The target is a bacterial PAS domain-containing protein.

Target sequence: MDKHEHRAELVSGFLKEQKEIFDLSDQGIYAFLDDDCRVCNSKFAKMLGYDSPEEWFKVNVKGAFPSVFLANKSQQTLVNAYQRAIEKGVGSTIEVTWKKKSGGDVDTTVILVPVAYQGHTFALHFVS

Starting minibinder sequence: SETERLQAELAILQAEFQRLSDKFIEAKRAGLYGDDGIYEFSDEENKHFMAVALRIYKIFRALR

Predicted complex (target, then binder):
């Protein structure tokens, strides 16, 4: 099993285990390792107008998660905060405007936190 | 009982999680975001937020 597939299984398994816990929050939650290794809770999917976390995951991002889901003004801010989390182990709070499935926007605050799990670093995103 | 003790602790931790979340959300109003639009956590904030989240997780697993 190559490292990429192994990491994808770890992130997916981690978030499935945490789903009930993170559904206790009023926040949307997603975990992101890369464009092909992401999961979210039901609140986040609904916030962006998707019927389910599975529908959100199936969106083809063509290697460009930020351009697919984020308004232009928020793309660099999220990328920079993500890079700090992975490289420096530093959490942060940012403001992010998302593109909804329907074509509108939603303004949110994101609490972004690096998480170490089984030798991998993920970023958890709490969105409200 | 143990279940009641864990449920009481969970309620306290959920309130603390919300308080920390509100603090981070309000940081913009306090002018604490940098020019790049990012409010970086201190080491203490990072540790505390994750400790609360992890303890909530452990309690939920114990109650399952």

Nothing here is measured: all structures and effects on binding are computed predictions.

## Mutant 1: positions 34 and 64

The binder changes are glycine 34 to aspartate and arginine 64 to glutamine, both in loops. Gly34 has no stable contact, and Arg64 only grazes the target's Glu17 and Glu20. Placed in the starting design, the pair favorably shifts predicted binding, and this mutant becomes the incumbent, the design on which further changes are made.

Asp34 forms a salt bridge with target Arg84, and Gln64 hydrogen-bonds to target Glu20. Either could account for the gain.

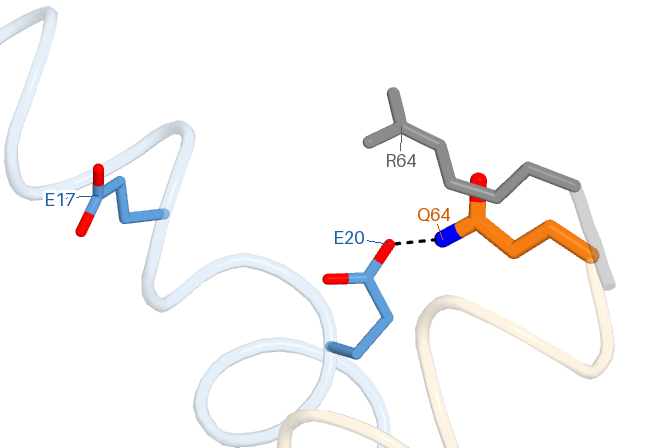
Arginine 64 to glutamine, with the old side chain gray, the new one orange, and target Glu17 and Glu20 blue. Dashes in these pictures mark polar contacts in a single prediction; the text follows the consensus of the predictions, so the two can differ.

## Mutant 2: positions 28 and 43

Lysine 28 to leucine, in the binder's first helix, comes with aspartate 43 to alanine in its second. Lys28 lies against target Glu95, while Asp43 has no lasting partner. Following these changes, the binder is predicted to bind much more strongly, and both are kept.

Leu28 covers Thr93, Ile94 and Glu95 on a target strand, whereas Ala43 stays out of contact. Broader nonpolar packing is the likely reason, though the leucine is not tested alone.

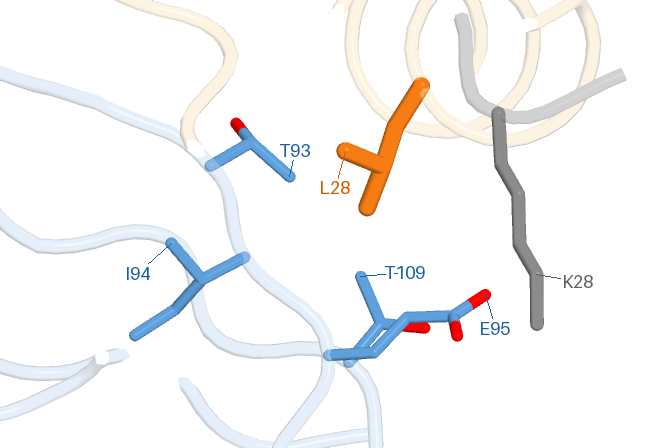
Lysine 28 to leucine, beside target Thr93, Ile94, Glu95 and Thr109.

## Mutant 3: position 40

Glutamate 40 to aspartate shortens a binder strand residue that forms salt bridges with target Arg84 and Lys88 and rests on Val90. Where this change is made, predicted affinity drops sharply, so the incumbent stays.

Asp40 retains only the Arg84 bridge. The charge is the same, so the problem is probably reach: glutamate's extra methylene lets it serve both basic residues.

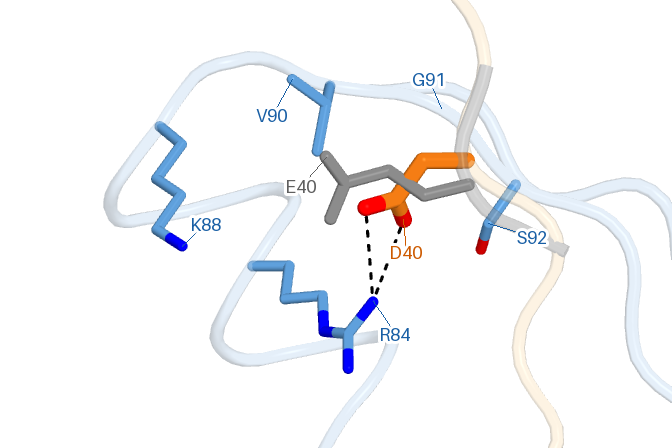
Glutamate 40 to aspartate, near target Arg84, Lys88 and Val90.

## Mutant 4: positions 17 and 34

Phenylalanine 17 to asparagine is paired with aspartate 34 to glutamate. Phe17, in the first helix, touches target Gln27 and Phe126, and Asp34 bridges to target Arg84. Introduced together, the changes greatly impair modelled binding and are dropped.

Asn17 hardly reaches those neighbors, and Glu34 loses the salt bridge despite its charge. Lost aromatic packing, a misplaced carboxylate or both could be responsible.

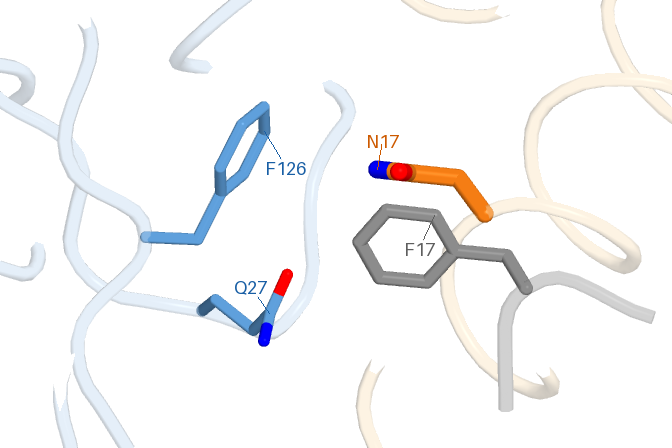
Phenylalanine 17 to asparagine, with target Gln27 and Phe126.

## Mutant 5: position 36

Aspartate 36 to valine replaces a loop residue that pairs with target Arg84 and makes a backbone hydrogen bond to Thr77. This binder should bind about as avidly as the incumbent, which stays.

Val36 keeps the backbone bond and settles against target Asn80. That packing may offset the lost salt bridge, particularly as binder Asp34 and Glu40 remain available to Arg84.

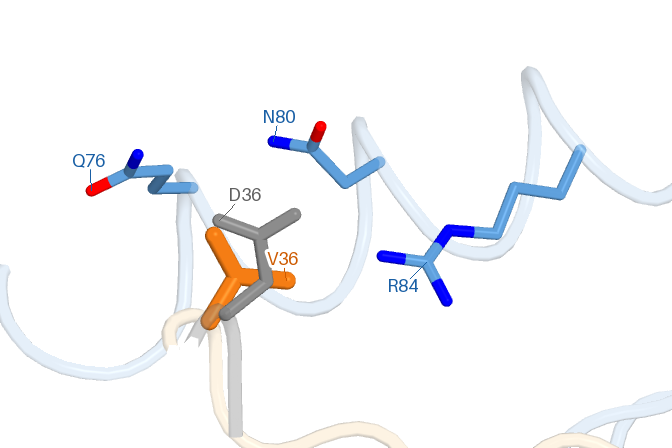
Aspartate 36 to valine, near target Gln76, Asn80 and Arg84.

## Mutant 6: positions 60 and 64

Phenylalanine 60 to glutamate and glutamine 64 to tryptophan alter the binder's C-terminal end. Phe60 sits on Ile21 and Leu24 of a target helix, and Gln64 on its Glu20. In this variant, predicted recognition is poorer than in the incumbent, and neither change is kept.

Glu60 lies against target Glu20 and Leu24, while Trp64 only brushes Glu20. Bringing like charges together may hurt, and the tryptophan seems to offer little in return.

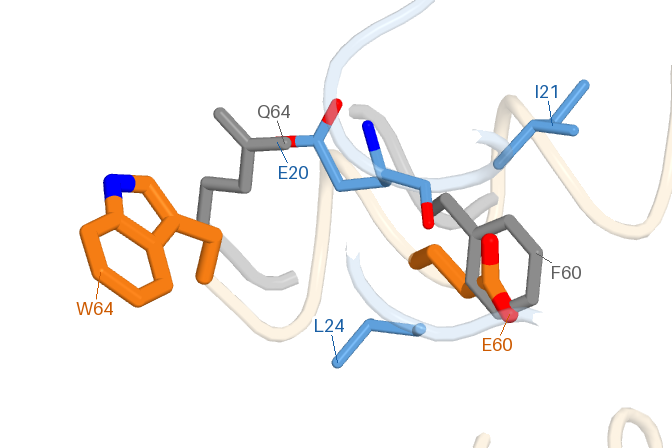
Phenylalanine 60 to glutamate and glutamine 64 to tryptophan, with target Glu20, Ile21 and Leu24.

## Mutant 7: positions 21 and 40

Serine 21 to methionine accompanies glutamate 40 to serine. Ser21, in the first helix, skims target Ile111, and Glu40 engages target Arg84, Lys88 and Val90. Placed in the incumbent, the pair shifts computed binding very unfavorably and is discarded.

Met21 reaches target Gln27, Ile111 and Phe126, but Ser40 offers only a hydrogen bond to Arg84. Given mutant 3, the missing salt bridges are the likelier cause.

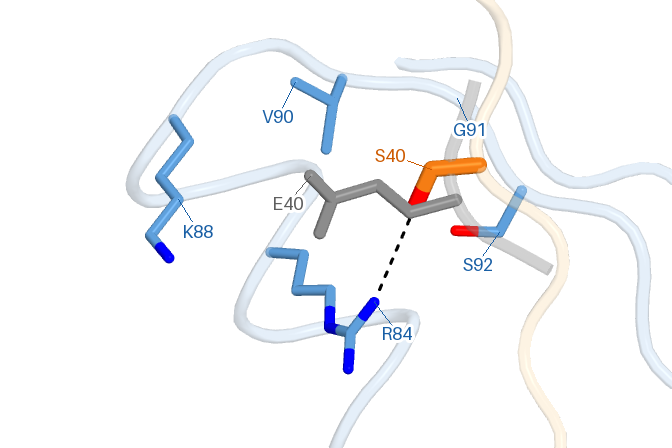
Glutamate 40 to serine, near target Arg84, Lys88 and Val90.

## Mutant 8: position 40

Glutamate 40 to glycine removes the side chain spanning target Arg84 and Lys88. Following this change, the binder is expected to bind far more weakly, so Glu40 stays.

Gly40 holds no steady contact, and the binder shifts on the target. This suggests that the glutamate helps position the whole binder, although glycine's flexibility may also loosen the strand.

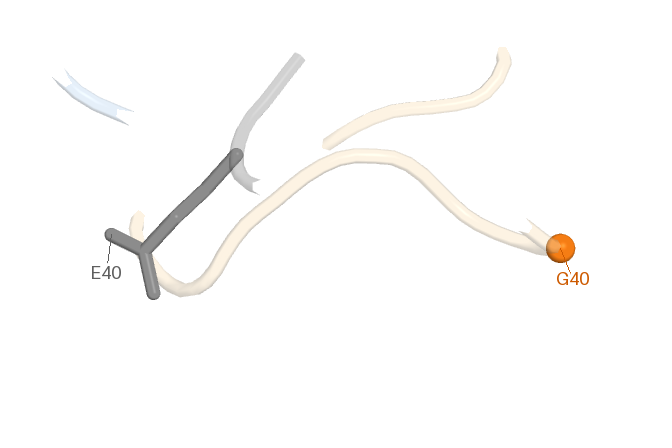
Glutamate 40 to glycine, with the old binder laid onto the new pose.

## Mutant 9: positions 34 and 39

Aspartate 34 to proline comes with tyrosine 39 to phenylalanine. Asp34 pairs with target Arg84, while the strand residue Tyr39 rests on target Thr93 and hydrogen-bonds with it backbone to backbone. Where these changes are made, predicted affinity slips, and the incumbent stands.

Pro34 has no regular partner, and Phe39 keeps the backbone bond without the packing. As in mutant 4, losing the Asp34 bridge is a plausible cost, but neither mutant isolates it.

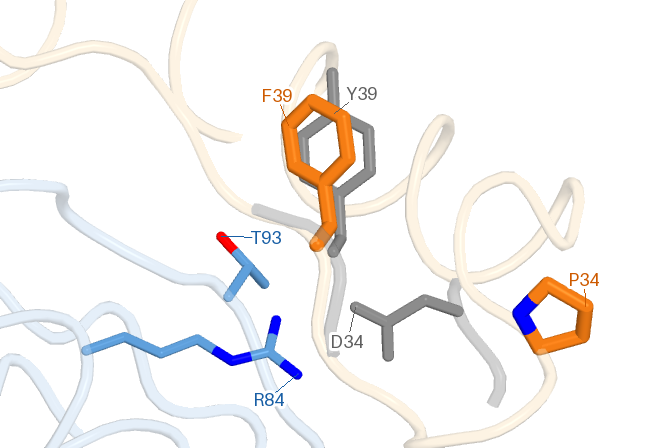
Aspartate 34 to proline and tyrosine 39 to phenylalanine, with target Arg84 and Thr93.

## Mutant 10: positions 41 and 60

Phenylalanine 41 to tyrosine is combined with phenylalanine 60 to arginine. Phe41, on the binder's strand, pairs its backbone with target Gly91 and also touches Ser92 and Ile111. Phe60 covers target Ile21 and Leu24. Introduced together, these changes impair predicted binding and are not retained.

Tyr41 hydrogen-bonds to the backbone of target Ser92 and Leu112 but leaves Ile111. Arg60 bridges to target Asp26 but leaves Ile21. The new polar bonds may not repay the lost packing and the cost of shedding water.

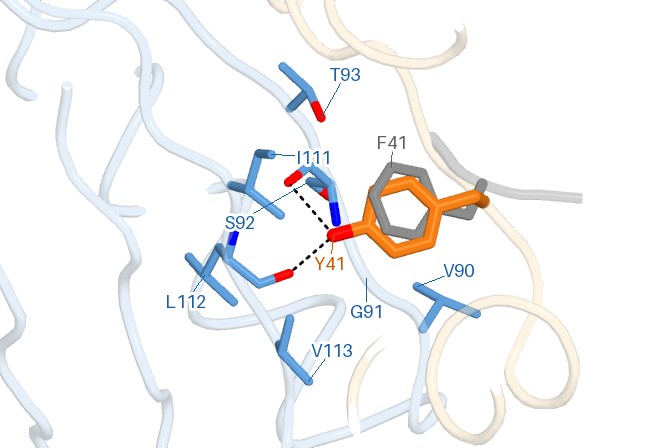
Phenylalanine 41 to tyrosine, among target Gly91, Ser92, Ile111 and Leu112.

## Mutant 11: positions 28 and 49

Leucine 28 to phenylalanine joins phenylalanine 49 to tyrosine. Leu28 spans target Thr93 to Glu95, and Phe49, in the second helix, meets target Ile111, Val113 and Phe126. This binder should bind about as avidly as the incumbent, which remains.

Phe28 covers the same stretch, and Tyr49 keeps all but Val113. The larger ring at 28 appears to fit without finding anything new.

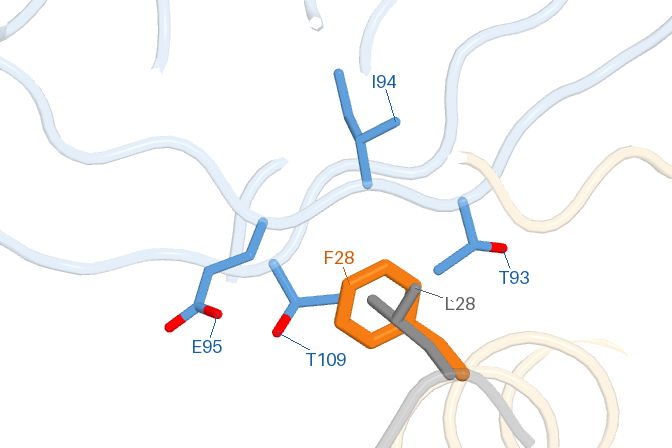
Leucine 28 to phenylalanine, beside target Thr93, Ile94 and Glu95.

## Mutant 12: positions 17 and 60

Phenylalanine 17 to leucine and phenylalanine 60 to valine remove two rings, the first touching target Gln27 and Phe126, the second Ile21 and Leu24. In this variant, modelled recognition roughly equals that of the incumbent, which is retained.

Leu17 falls out of contact, and Val60 holds only target Leu24. Neither ring seems essential, at least with a nonpolar replacement.

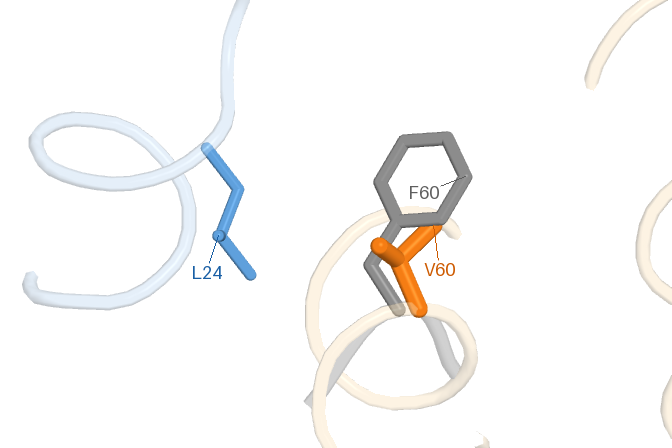
Phenylalanine 60 to valine by target Leu24, with the old binder laid onto the new pose.

## Mutant 13: positions 17 and 28

Phenylalanine 17 to leucine now comes with leucine 28 to tyrosine. Phe17 meets target Gln27 and Phe126, and Leu28 lies along target Thr93 to Glu95. Placed in the incumbent, the pair unfavorably shifts predicted binding and is dropped.

Leu17 again loses contact, while Tyr28 keeps leucine's partners. Since Leu17 is tolerated in mutant 12, these contacts do not clearly explain the decline.

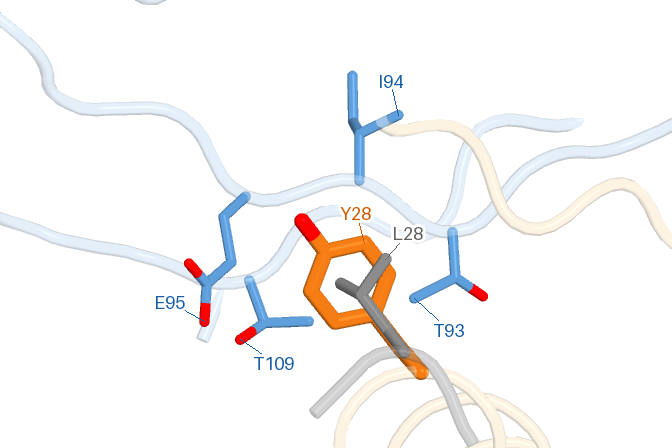
Leucine 28 to tyrosine, beside target Thr93, Ile94 and Glu95.

## Mutant 14: position 46

Asparagine 46 to alanine trims a second-helix residue that hydrogen-bonds to the backbone of target Gly89 and Gly91 and touches Val90. Following this change, the binder is predicted to bind more strongly, making it the new incumbent.

Ala46 rests on target Val113. Elsewhere, binder Phe24 and Ile25 pick up target Ile111, and binder Ile38 reaches target Ser92. Alanine favors helices, and its small size may let the surfaces fit more closely, outweighing the lost hydrogen bonds.

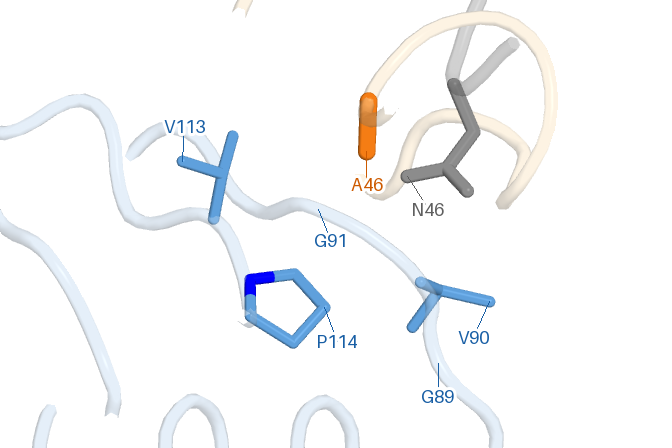
Asparagine 46 to alanine, near target Gly89, Val90, Gly91 and Val113.

## Mutant 15: positions 28 and 58

Leucine 28 to tyrosine is paired with lysine 58 to asparagine. Leu28 covers target Thr93 to Glu95, and Lys58, in the second helix, leans on target Glu20. Where these changes are made, computed affinity is essentially preserved, and the incumbent stays.

Tyr28 keeps the same partners, while Asn58 disengages. Tyrosine again shows no evident advantage, and the Lys58 contact looks dispensable, though opposing effects could cancel.

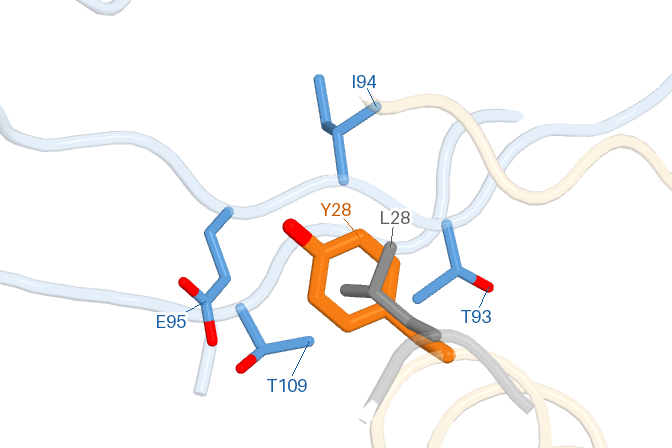
Leucine 28 to tyrosine, with target Thr93, Ile94, Glu95 and Thr109.

## Mutant 16: positions 50 and 57

Methionine 50 to histidine and tyrosine 57 to asparagine both fall in the second helix. Met50 touches target Val115 and Leu124. Tyr57 lies across target Glu20, Ile21, Leu24 and Ser25, hydrogen-bonding to the last. Introduced together, the changes improve predicted binding, and both carry forward.

His50 keeps target Val115 and gains a hydrogen bond to Gln18, while Asn57 gives up only Ser25. The new bond or reduced bulk against the target helix may help, but the contributions cannot be separated.

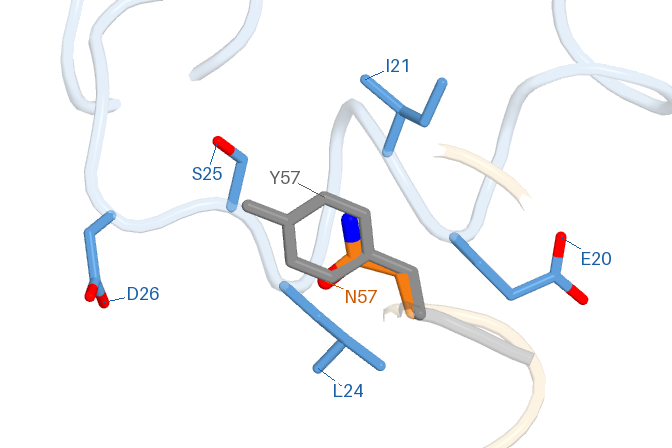
Tyrosine 57 to asparagine, near target Glu20, Ile21, Leu24 and Ser25.

## Mutant 17: positions 29 and 58

Arginine 29 to lysine accompanies lysine 58 to histidine. Arg29, in the first helix, grazes target Glu95 and Thr109, and Lys58 now forms a salt bridge with target Glu20. This binder should bind about as avidly as the incumbent, so neither change is adopted.

Neither new residue makes a lasting contact, again suggesting that the link to target Glu20 from position 58 contributes little.

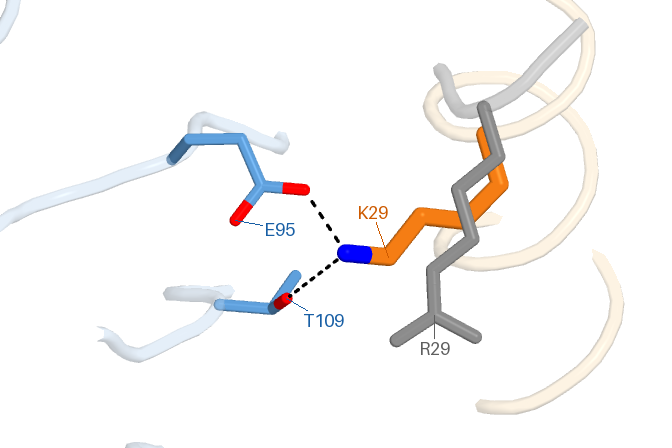
Arginine 29 to lysine, with target Glu95 and Thr109.

## Mutant 18: position 41

Phenylalanine 41 to leucine shrinks a strand residue that touches target Gly91, Ser92, Ile111 and Val113. In this variant, predicted recognition is about equal to that of the incumbent, which stays.

Leu41 loses target Ile111 and Val113 but keeps Ser92 and Gly91, backbone bond included. The strand pairing may matter more here than the ring.

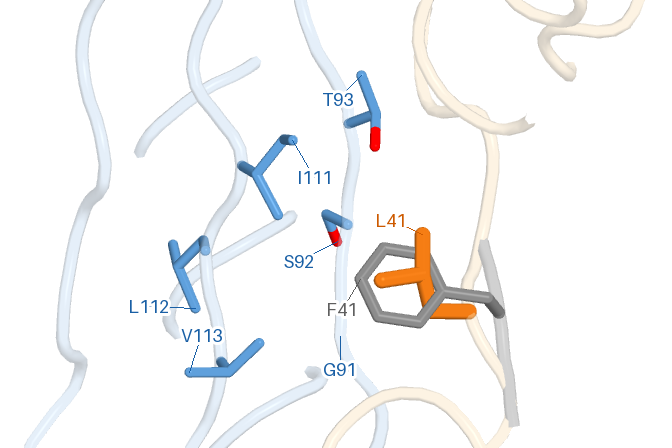
Phenylalanine 41 to leucine, among target Gly91, Ser92, Ile111 and Val113.

## What the predictions favor

The best design overall is mutant 16, predicted to bind far better than the start. It carries Leu28, Asp34, Ala43, Ala46, His50, Asn57 and Gln64.

Final sequence: SETERLQAELAILQAEFQRLSDKFIEALRAGLYDDDGIYEFSAEEAKHFHAVALRINKIFRALQ

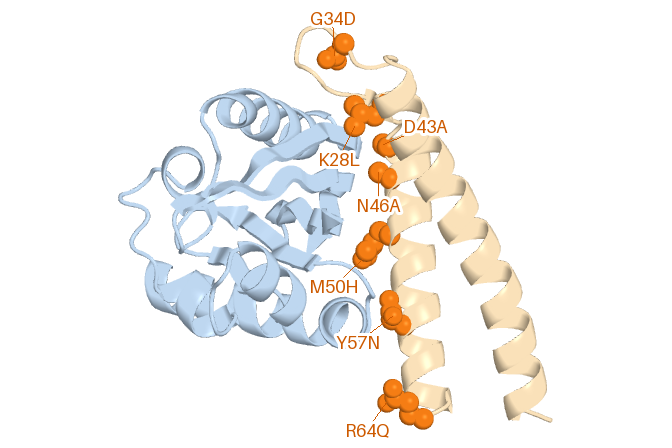
The final complex, with the target pale blue, the binder pale orange and side chains that differ from the start as orange spheres.

The predictions favor a binder whose strand pairs through positions 39 and 41 with target Thr93 and Gly91, with acidic residues gathered around target Arg84. The clearest preference is for glutamate at binder position 40, long enough to reach target Lys88 too. Binder Asp34 probably helps, whereas Asp36 can give way to valine.

Around that anchor, the models favor nonpolar packing on the target's strands from binder Phe24, Ile25, Leu28, Ile38 and Phe49, with phenylalanine or leucine at 41 and a small alanine at 46. Toward the target helix, binder His50 and Asn57 are favored as a pair.

The predictions argue most firmly against shortening binder Glu40. More tentatively, because these changes come in pairs, they disfavor replacing Asp34 or placing asparagine at 17, tyrosine at 41 or either charge at 60.